Engineer: The target is the cell division protein BolA from Gammaproteobacteria: MNLEEIRQILDTAFPDGKVELEADGDRLTLALVSDRFEGLNRVKRQQLVYSPLKDMISSGAVHAVTMSTITPQEAES

The starting antibody Fv, numbered sequentially along each chain, is: VH: EVQLQQSGAELVKPGASVKLSCTASGFKLEYELLHWVKQRPEQGLEWIGRINAVDGNTKYDPKFQGKATITADTSSNAAYLQLSSLTSEDTAVYFCARGLEYLDYWGQGTLVTVSS VL: DIVLTQSPASLAVSLGQRATISCRASESVSYNGLNSVHWYQQKPGQPPKLLIYRTSNLESGIPTRFSGSGSRTDFTLTINPVEADDVATYYCQQKYYTRMAFGGGTKLEIK

Computed backbone of the complex, before any changes:
């Protein structure tokens, strides 16, 4: 798993996003703070994050993803 | 607001075990990694390990394998550090802290003193 | 395994002057790695406090007189100008795979 590649993918998809990553083998944990999550439920937020990572997940390069997807306002409350 | 409230100071005998607690408020433990960090008197910071509270997956510095056991309870929003077979080298302040790449919030620390 | 070497171990700086603290990683983090360090301030009797994350990003509420720079294995924390409130020990930290490493610390004093 290449975390710099994943960060570049997520930075492109979420240009104002604050991204933290941890890789444990083929398992990925991420925390993403972005305005793009405003007004979206958890399922839709996850879909926004999965979409840019789809090829890595479907190929098996990333086997499991655990994610926190919050807005900046939620992160400060 | 975000808080990590740690249990009170411990005075323990060599060879005993101790279990420290760290209770989170203002966020759910499921959404973060929870770390434990050791600091001996007048010394630097040593990373012990971390837990993913969702699946209980733990990672430890090899130095603490067999010494430290990290657990979590999402229903009480708390994490725990158990230290076994205590020696004078275990006398330290133990911090819990949250984060994936960096530790943005820290508990107040728990002093463990091991004396005969 | 990453070893972070901080220099100097202690530093005395006059009020209003610049303090520069170095953190050097024993190798560049290339596998599952993010070549960045994070900086913490710790005052006696207190937990560490995050100052800088991902090398150069100032944490919310931290004064702009703190700054960070660096790349690959060489990283710097700069305090300019130094104020009395900055008397503390400063630690760098890096994420390496699933583990974390801390530097040995740099104690800042006012000359």
């Amino acid at each position: 798993m290449n975390l710099e590649e994943i960060r570049q993918i997520l930075d492109t998809a979420f240009p104002d996003g604050k991204v933290e990553l941890e890789a444990d083998g083929d398992r990925l944990t991420l925390a993403l703070v972005s305005d793009r999550f405003e007004g979206l439920n958890r399922v839709k937020r996850q879909q926004l994050v999965y979409s840019p990572l789809k090829d890595m997940i479907s190929s098996g390069a990333v086997h499991a993803v655990t994610m926190s997807t919050i807005t900046p306002q939620e992160a400060e409350s | 607001e975000v808080q990590l409230q740690q249990s009170g100071a411990e005075l323990v005998k060599p060879g005993a075990s101790v279990k420290l607690s760290c209770t989170a408020s203002g966020f759910k433990l499921e959404y973060e990694l929870l770390h434990w960090v050791k600091q001996r008197p007048e010394q630097g910071l040593e990373w012990i390990g971390r837990i993913n509270a969702v699946d209980g997956n733990t990672k430890y510095d090899p130095k603490f394998q067999g010494k430290a056991t990290i657990t979590a309870d999402t229903s009480s929003n708390a994490a725990y550090l158990q230290l076994s077979s205590l020696t004078s080298e275990d006398t330290a302040v133990y911090f819990c802290a949250r984060g994936l790449e960096y530790l943005d919030y820290w508990g107040q620390g728990t002093l463990v003193t091991v004396s005969s | 395994d990453i070893v972070l070497t901080q220099s100097p171990a202690s530093l005395a700086v006059s009020l209003g002057q610049r303090a520069t603290i170095s953190c050097r990683a024993s190798e560049s983090v290339s596998y599952n790695g993010l070549n960045s360090v994070h900086w913490y301030q710790q005052k006696p009797g207190q937990p560490p406090k995050l100052l800088i994350y991902r090398t150069s990003n100032l944490e919310s509420g931290i004064p702009t007189r703190f700054s960070g720079s660096g790349s690959r294995t060489d990283f710097t924390l700069t305090i300019n100008p130094v104020e009395a409130d900055d008397v503390a020990t400063y630690y760098c930290q890096q994420k390496y795979y699933t583990r974390m490493a801390f530097g040995g610390g740099t104690k800042l004093e006012i000359k």

How does it sit?

Analyst: All structures and binding effects here are computed, not measured. Heavy-chain CDR3 lies against the target's strands, with its L100 and E101 hydrogen-bonding through their backbones to target E20. Heavy-chain R50 and light-chain K95 form salt bridges with target E22, while light-chain L34 rests on the target helix at L3 and R7.

Engineer: What does light-chain Y97R, in CDR3, do?

Analyst: Predicted binding is unchanged. Arginine, like tyrosine, only grazes target E22 and forms no salt bridge. The starting design remains our reference for comparison.

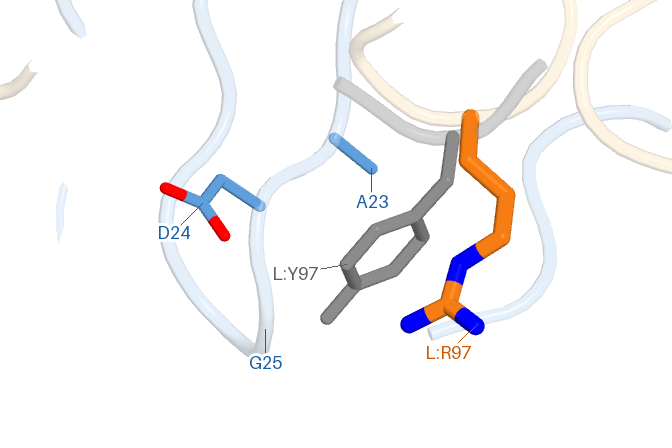
Light-chain Y97R near target A23, D24 and G25, with the old side chain gray, the new one orange and target residues blue. Here and below, any dashes link polar atoms that lie close in one sampled model; some don't hold up in repeat predictions, and the text doesn't count them.

Engineer: And heavy-chain G26S+G99Q, in CDR1 and CDR3?

Analyst: Predicted binding is reduced, so the reference stays. The candidate has no reliable pose. Heavy-chain G99 brushes target E20, so glutamine may crowd that spot, but the two substitutions cannot be separated.

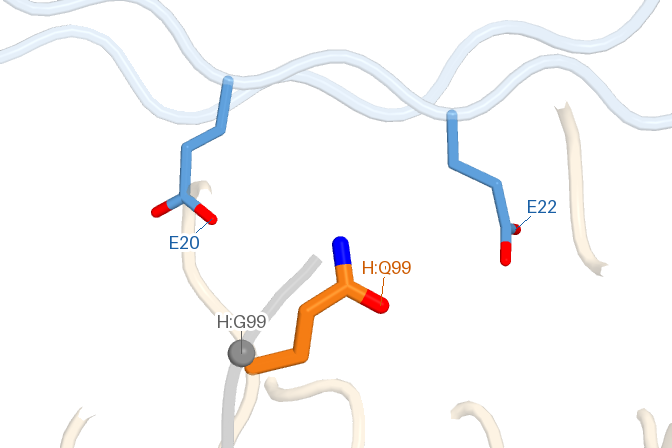
Heavy-chain G99Q overlaid on the earlier design's pose, with target E20 and E22.

Engineer: What about light-chain Y31S+S36E, both in CDR1?

Analyst: This candidate is expected to be a stronger binder and becomes the reference. Neither original residue holds a steady contact, nor does the new serine, but E36 makes a salt bridge with target R7. Light-chain R54 also pairs with target D11, while light-chain N32 leaves target L3. Charge pairing along the helix plausibly helps, though neither substitution appears alone.

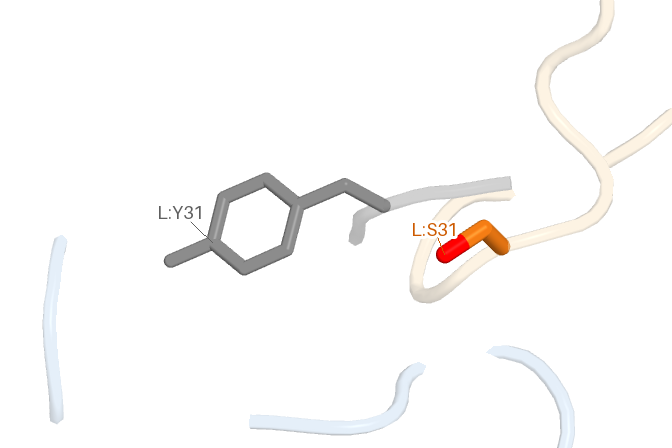
Light-chain Y31S, with the old binder overlaid on the new pose.

Engineer: How does heavy-chain R50L, in CDR2, fare?

Analyst: Predicted binding is greatly reduced, and arginine stays. The complex cannot be placed with confidence. Leucine has no charge to pair with target E22, so losing that salt bridge is the likely cause.

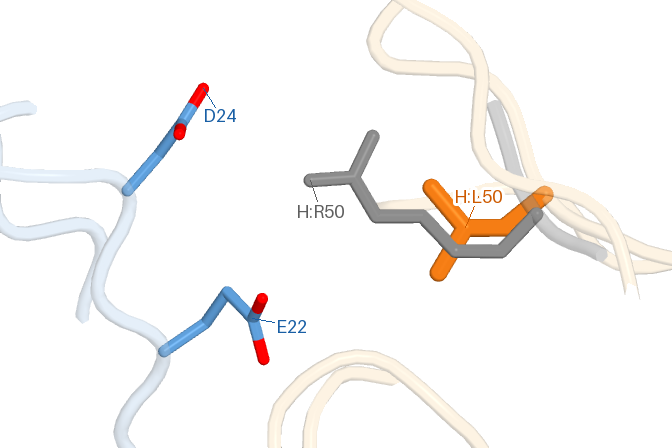
Heavy-chain R50L with target E22 and D24.

Engineer: What happens with light-chain Y97E?

Analyst: Predicted binding is greatly improved, making this the reference. The tyrosine, by now against target L3 and A23 and hydrogen-bonded to the M1 backbone, gives way to a glutamate that just skims target E22 and A23. Elsewhere, heavy-chain L33 gains target M67 and light-chain L34 gains target E4. The Fv may settle better overall, since glutamate's own contacts don't explain the gain.

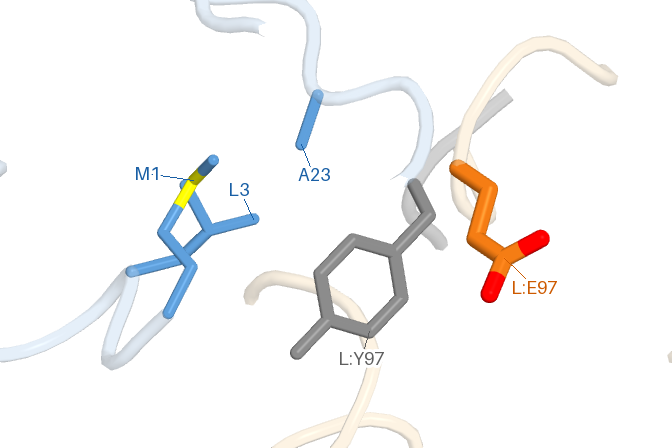
Light-chain Y97E with target M1, L3 and A23.

Engineer: And heavy-chain E32R + light-chain E36T, one in each CDR1?

Analyst: A weaker binder is expected, so neither is kept. Arginine turns a like-charge encounter with target E20 into a salt bridge, but threonine gives up the bridge to target R7, and light-chain L34 loses R7 too. The looser hold on the helix may outweigh the new pairing.

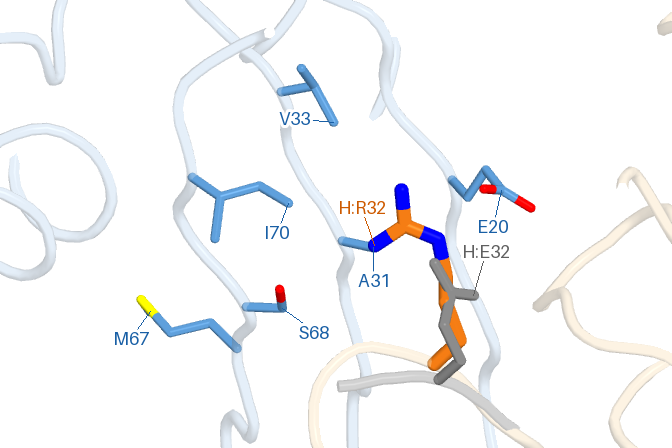
Heavy-chain E32R with target residues including E20, A31 and M67.

Engineer: What of light-chain L34Y+R54K, in CDR1 and CDR2?

Analyst: Predicted binding is sharply reduced, and the reference holds. Tyrosine keeps target L3 but loses E4 and R7. Lysine trades the salt bridge with target D11 for a hydrogen bond to the target V19 backbone, and light-chain E36 loses its bridge as well. Either substitution could be disturbing the fit to the helix.

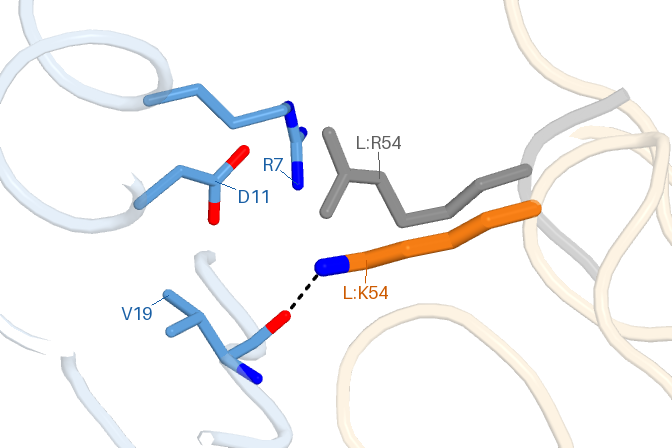
Light-chain R54K with target R7, D11 and V19.

Engineer: How about light-chain E59W, in CDR2?

Analyst: It leaves predicted binding unchanged, and glutamate stays. A salt bridge with target K18 is replaced by tryptophan packing against the same lysine, apparently an even exchange.

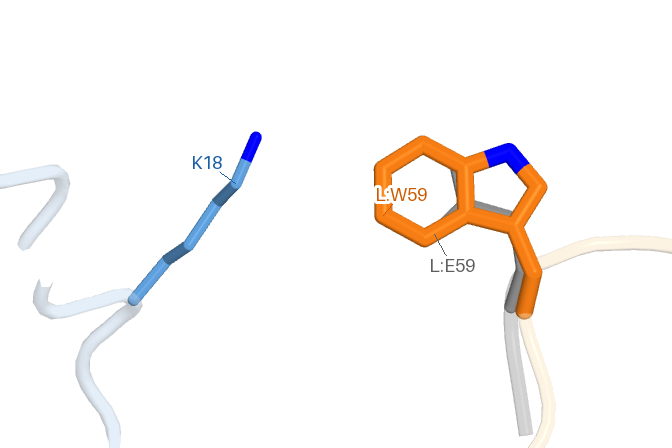
Light-chain E59W with target K18.

Engineer: And heavy-chain E30K, in CDR1?

Analyst: This is expected to be a much weaker binder and is dropped. Glutamate only brushes target M67, and lysine has no lasting contact. Nearby, heavy-chain Y31 loses target S68 and heavy-chain L33 loses target M67. The charge reversal may shift the loop, but direct contacts don't explain so large an effect.

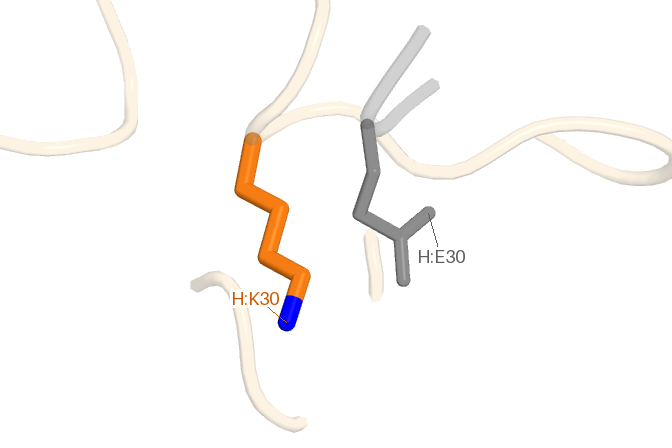
Close-up of heavy-chain E30K.

Engineer: What does light-chain Y53F+E59K, in the framework and CDR2, do?

Analyst: Predicted binding is greatly reduced, so both are discarded. Tyrosine's faint contact and glutamate's salt bridge with target K18 disappear. Unlike tryptophan, lysine would tend to repel K18, though the missing tyrosine hydroxyl may also matter.

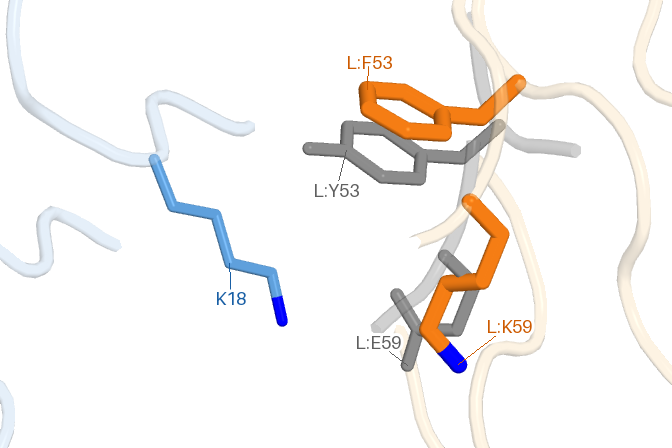
Light-chain Y53F+E59K with target K18.

Engineer: And heavy-chain L100V + light-chain G33R, in CDR3 and CDR1?

Analyst: Predicted binding is reduced, leaving the reference in place. Valine keeps the backbone hydrogen bond to target E20 but loses target T29, L30 and A31, probably because it is shorter. Arginine merely grazes target E4, where glycine grazed L3. Lost packing is a reasonable but unisolated explanation.

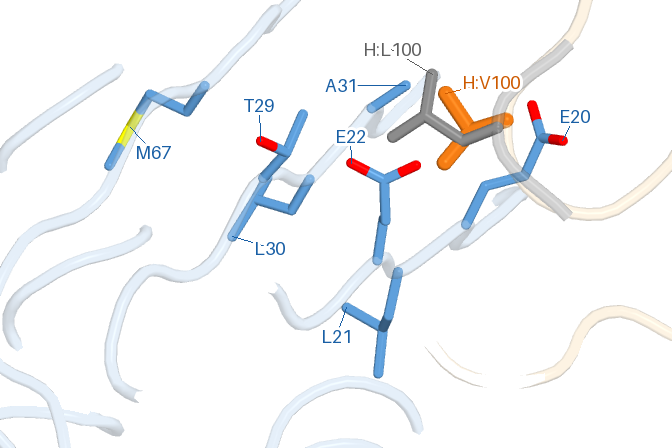
Heavy-chain L100V with target residues including E20, L21, T29, L30 and A31.

Engineer: What about light-chain Y53K+R54Y?

Analyst: A far weaker binder is expected, and neither carries forward. With no trustworthy pose, the reasons are tentative: tyrosine cannot make arginine's salt bridge to target D11, and lysine would put positive charge beside target K18.

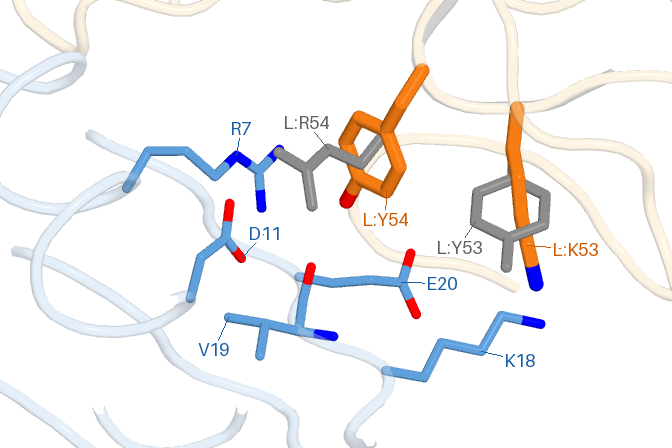
Light-chain Y53K+R54Y overlaid on the earlier design's pose, with target residues including R7, D11 and K18.

Engineer: How does heavy-chain E32W+R50N fare?

Analyst: Predicted binding is reduced, so the reference stands. Tryptophan removes a negative charge near target E20 and lies against target A31 and S68, but asparagine forfeits the bridge to target E22. As with heavy-chain R50L, that loss seems costly, though the new packing may cushion it.

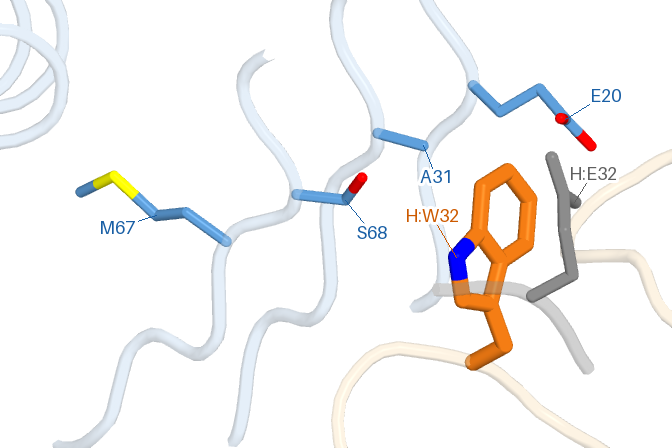
Heavy-chain E32W with target E20, A31, M67 and S68.

Engineer: And heavy-chain E32R + light-chain E97Q?

Analyst: Predicted binding is greatly reduced, and both glutamates stay. This time arginine hardly reaches target E20, and glutamine only skims target E22. The light-chain bridges to target R7 and D11 vanish, suggesting a wider shift that cannot be assigned to either substitution.

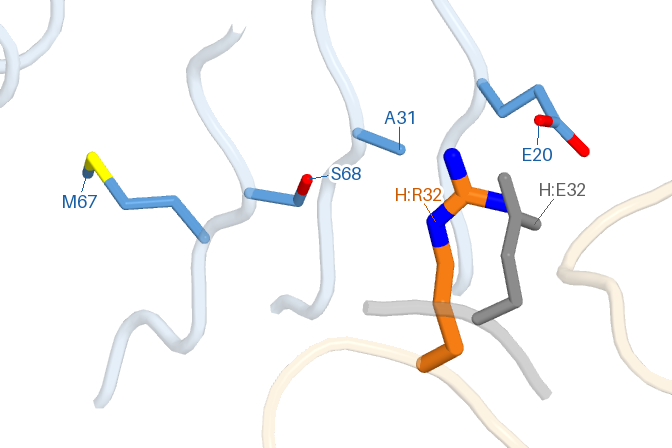
Heavy-chain E32R with target E20, A31, M67 and S68.

Engineer: What does heavy-chain Y31H + light-chain G33S, in the CDR1 loops, do?

Analyst: Predicted binding is improved, and this becomes the reference. Histidine keeps tyrosine's contact with target S68, and serine lightly touches target L3 and E4. The gains are next door: light-chain S31 hydrogen-bonds to the target M1 backbone, while light-chain N32 meets target A23 and bonds to the G25 backbone. Serine may steady a loop that glycine left flexible, although histidine could contribute.

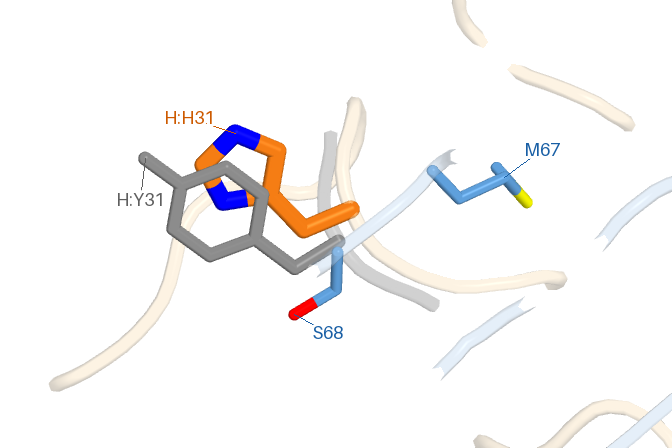
Heavy-chain Y31H with target M67 and S68.

Engineer: Which design comes out best overall?

Analyst: That candidate, which is expected to be a much stronger binder than the start. It carries heavy-chain Y31H and light-chain Y31S+G33S+S36E+Y97E: VH: EVQLQQSGAELVKPGASVKLSCTASGFKLEHELLHWVKQRPEQGLEWIGRINAVDGNTKYDPKFQGKATITADTSSNAAYLQLSSLTSEDTAVYFCARGLEYLDYWGQGTLVTVSS VL: DIVLTQSPASLAVSLGQRATISCRASESVSSNSLNEVHWYQQKPGQPPKLLIYRTSNLESGIPTRFSGSGSRTDFTLTINPVEADDVATYYCQQKYETRMAFGGGTKLEIK

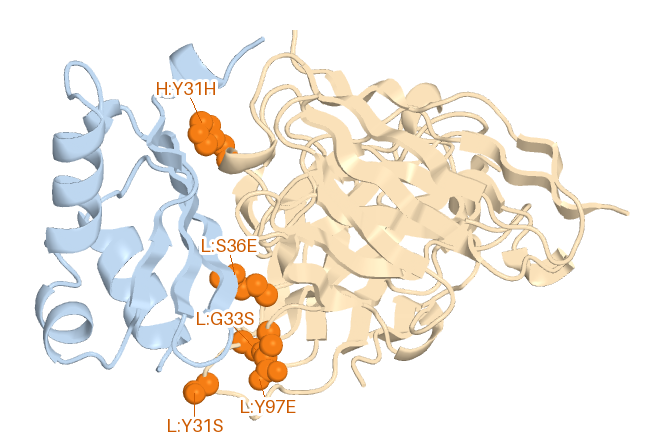
The whole final complex, target pale blue and binder pale orange, with side chains that differ from the start as orange spheres.

Engineer: So what does this target want from a binder?

Analyst: The predictions favor charges matched patch by patch. On the strands, heavy-chain R50 and light-chain K95 meet target E22, and heavy-chain K59 meets target D24. Heavy-chain CDR3 supplies backbone hydrogen bonds, with L100 long enough to reach target T29 through A31. On the helix, heavy-chain E101 and light-chain E36 pair with target R7, light-chain R54 pairs with target D11, and light-chain L34 adds nonpolar packing. Target K18 accepts glutamate or tryptophan at light-chain 59.

The predictions also favor glutamate at heavy-chain 30 and light-chain 97, despite little direct contact, and small polar residues in light-chain CDR1. They disfavor removing heavy-chain R50 and, on the evidence of paired substitutions, shortening heavy-chain L100, enlarging heavy-chain G99, placing lysine beside target K18, or breaking the salt bridges to the helix.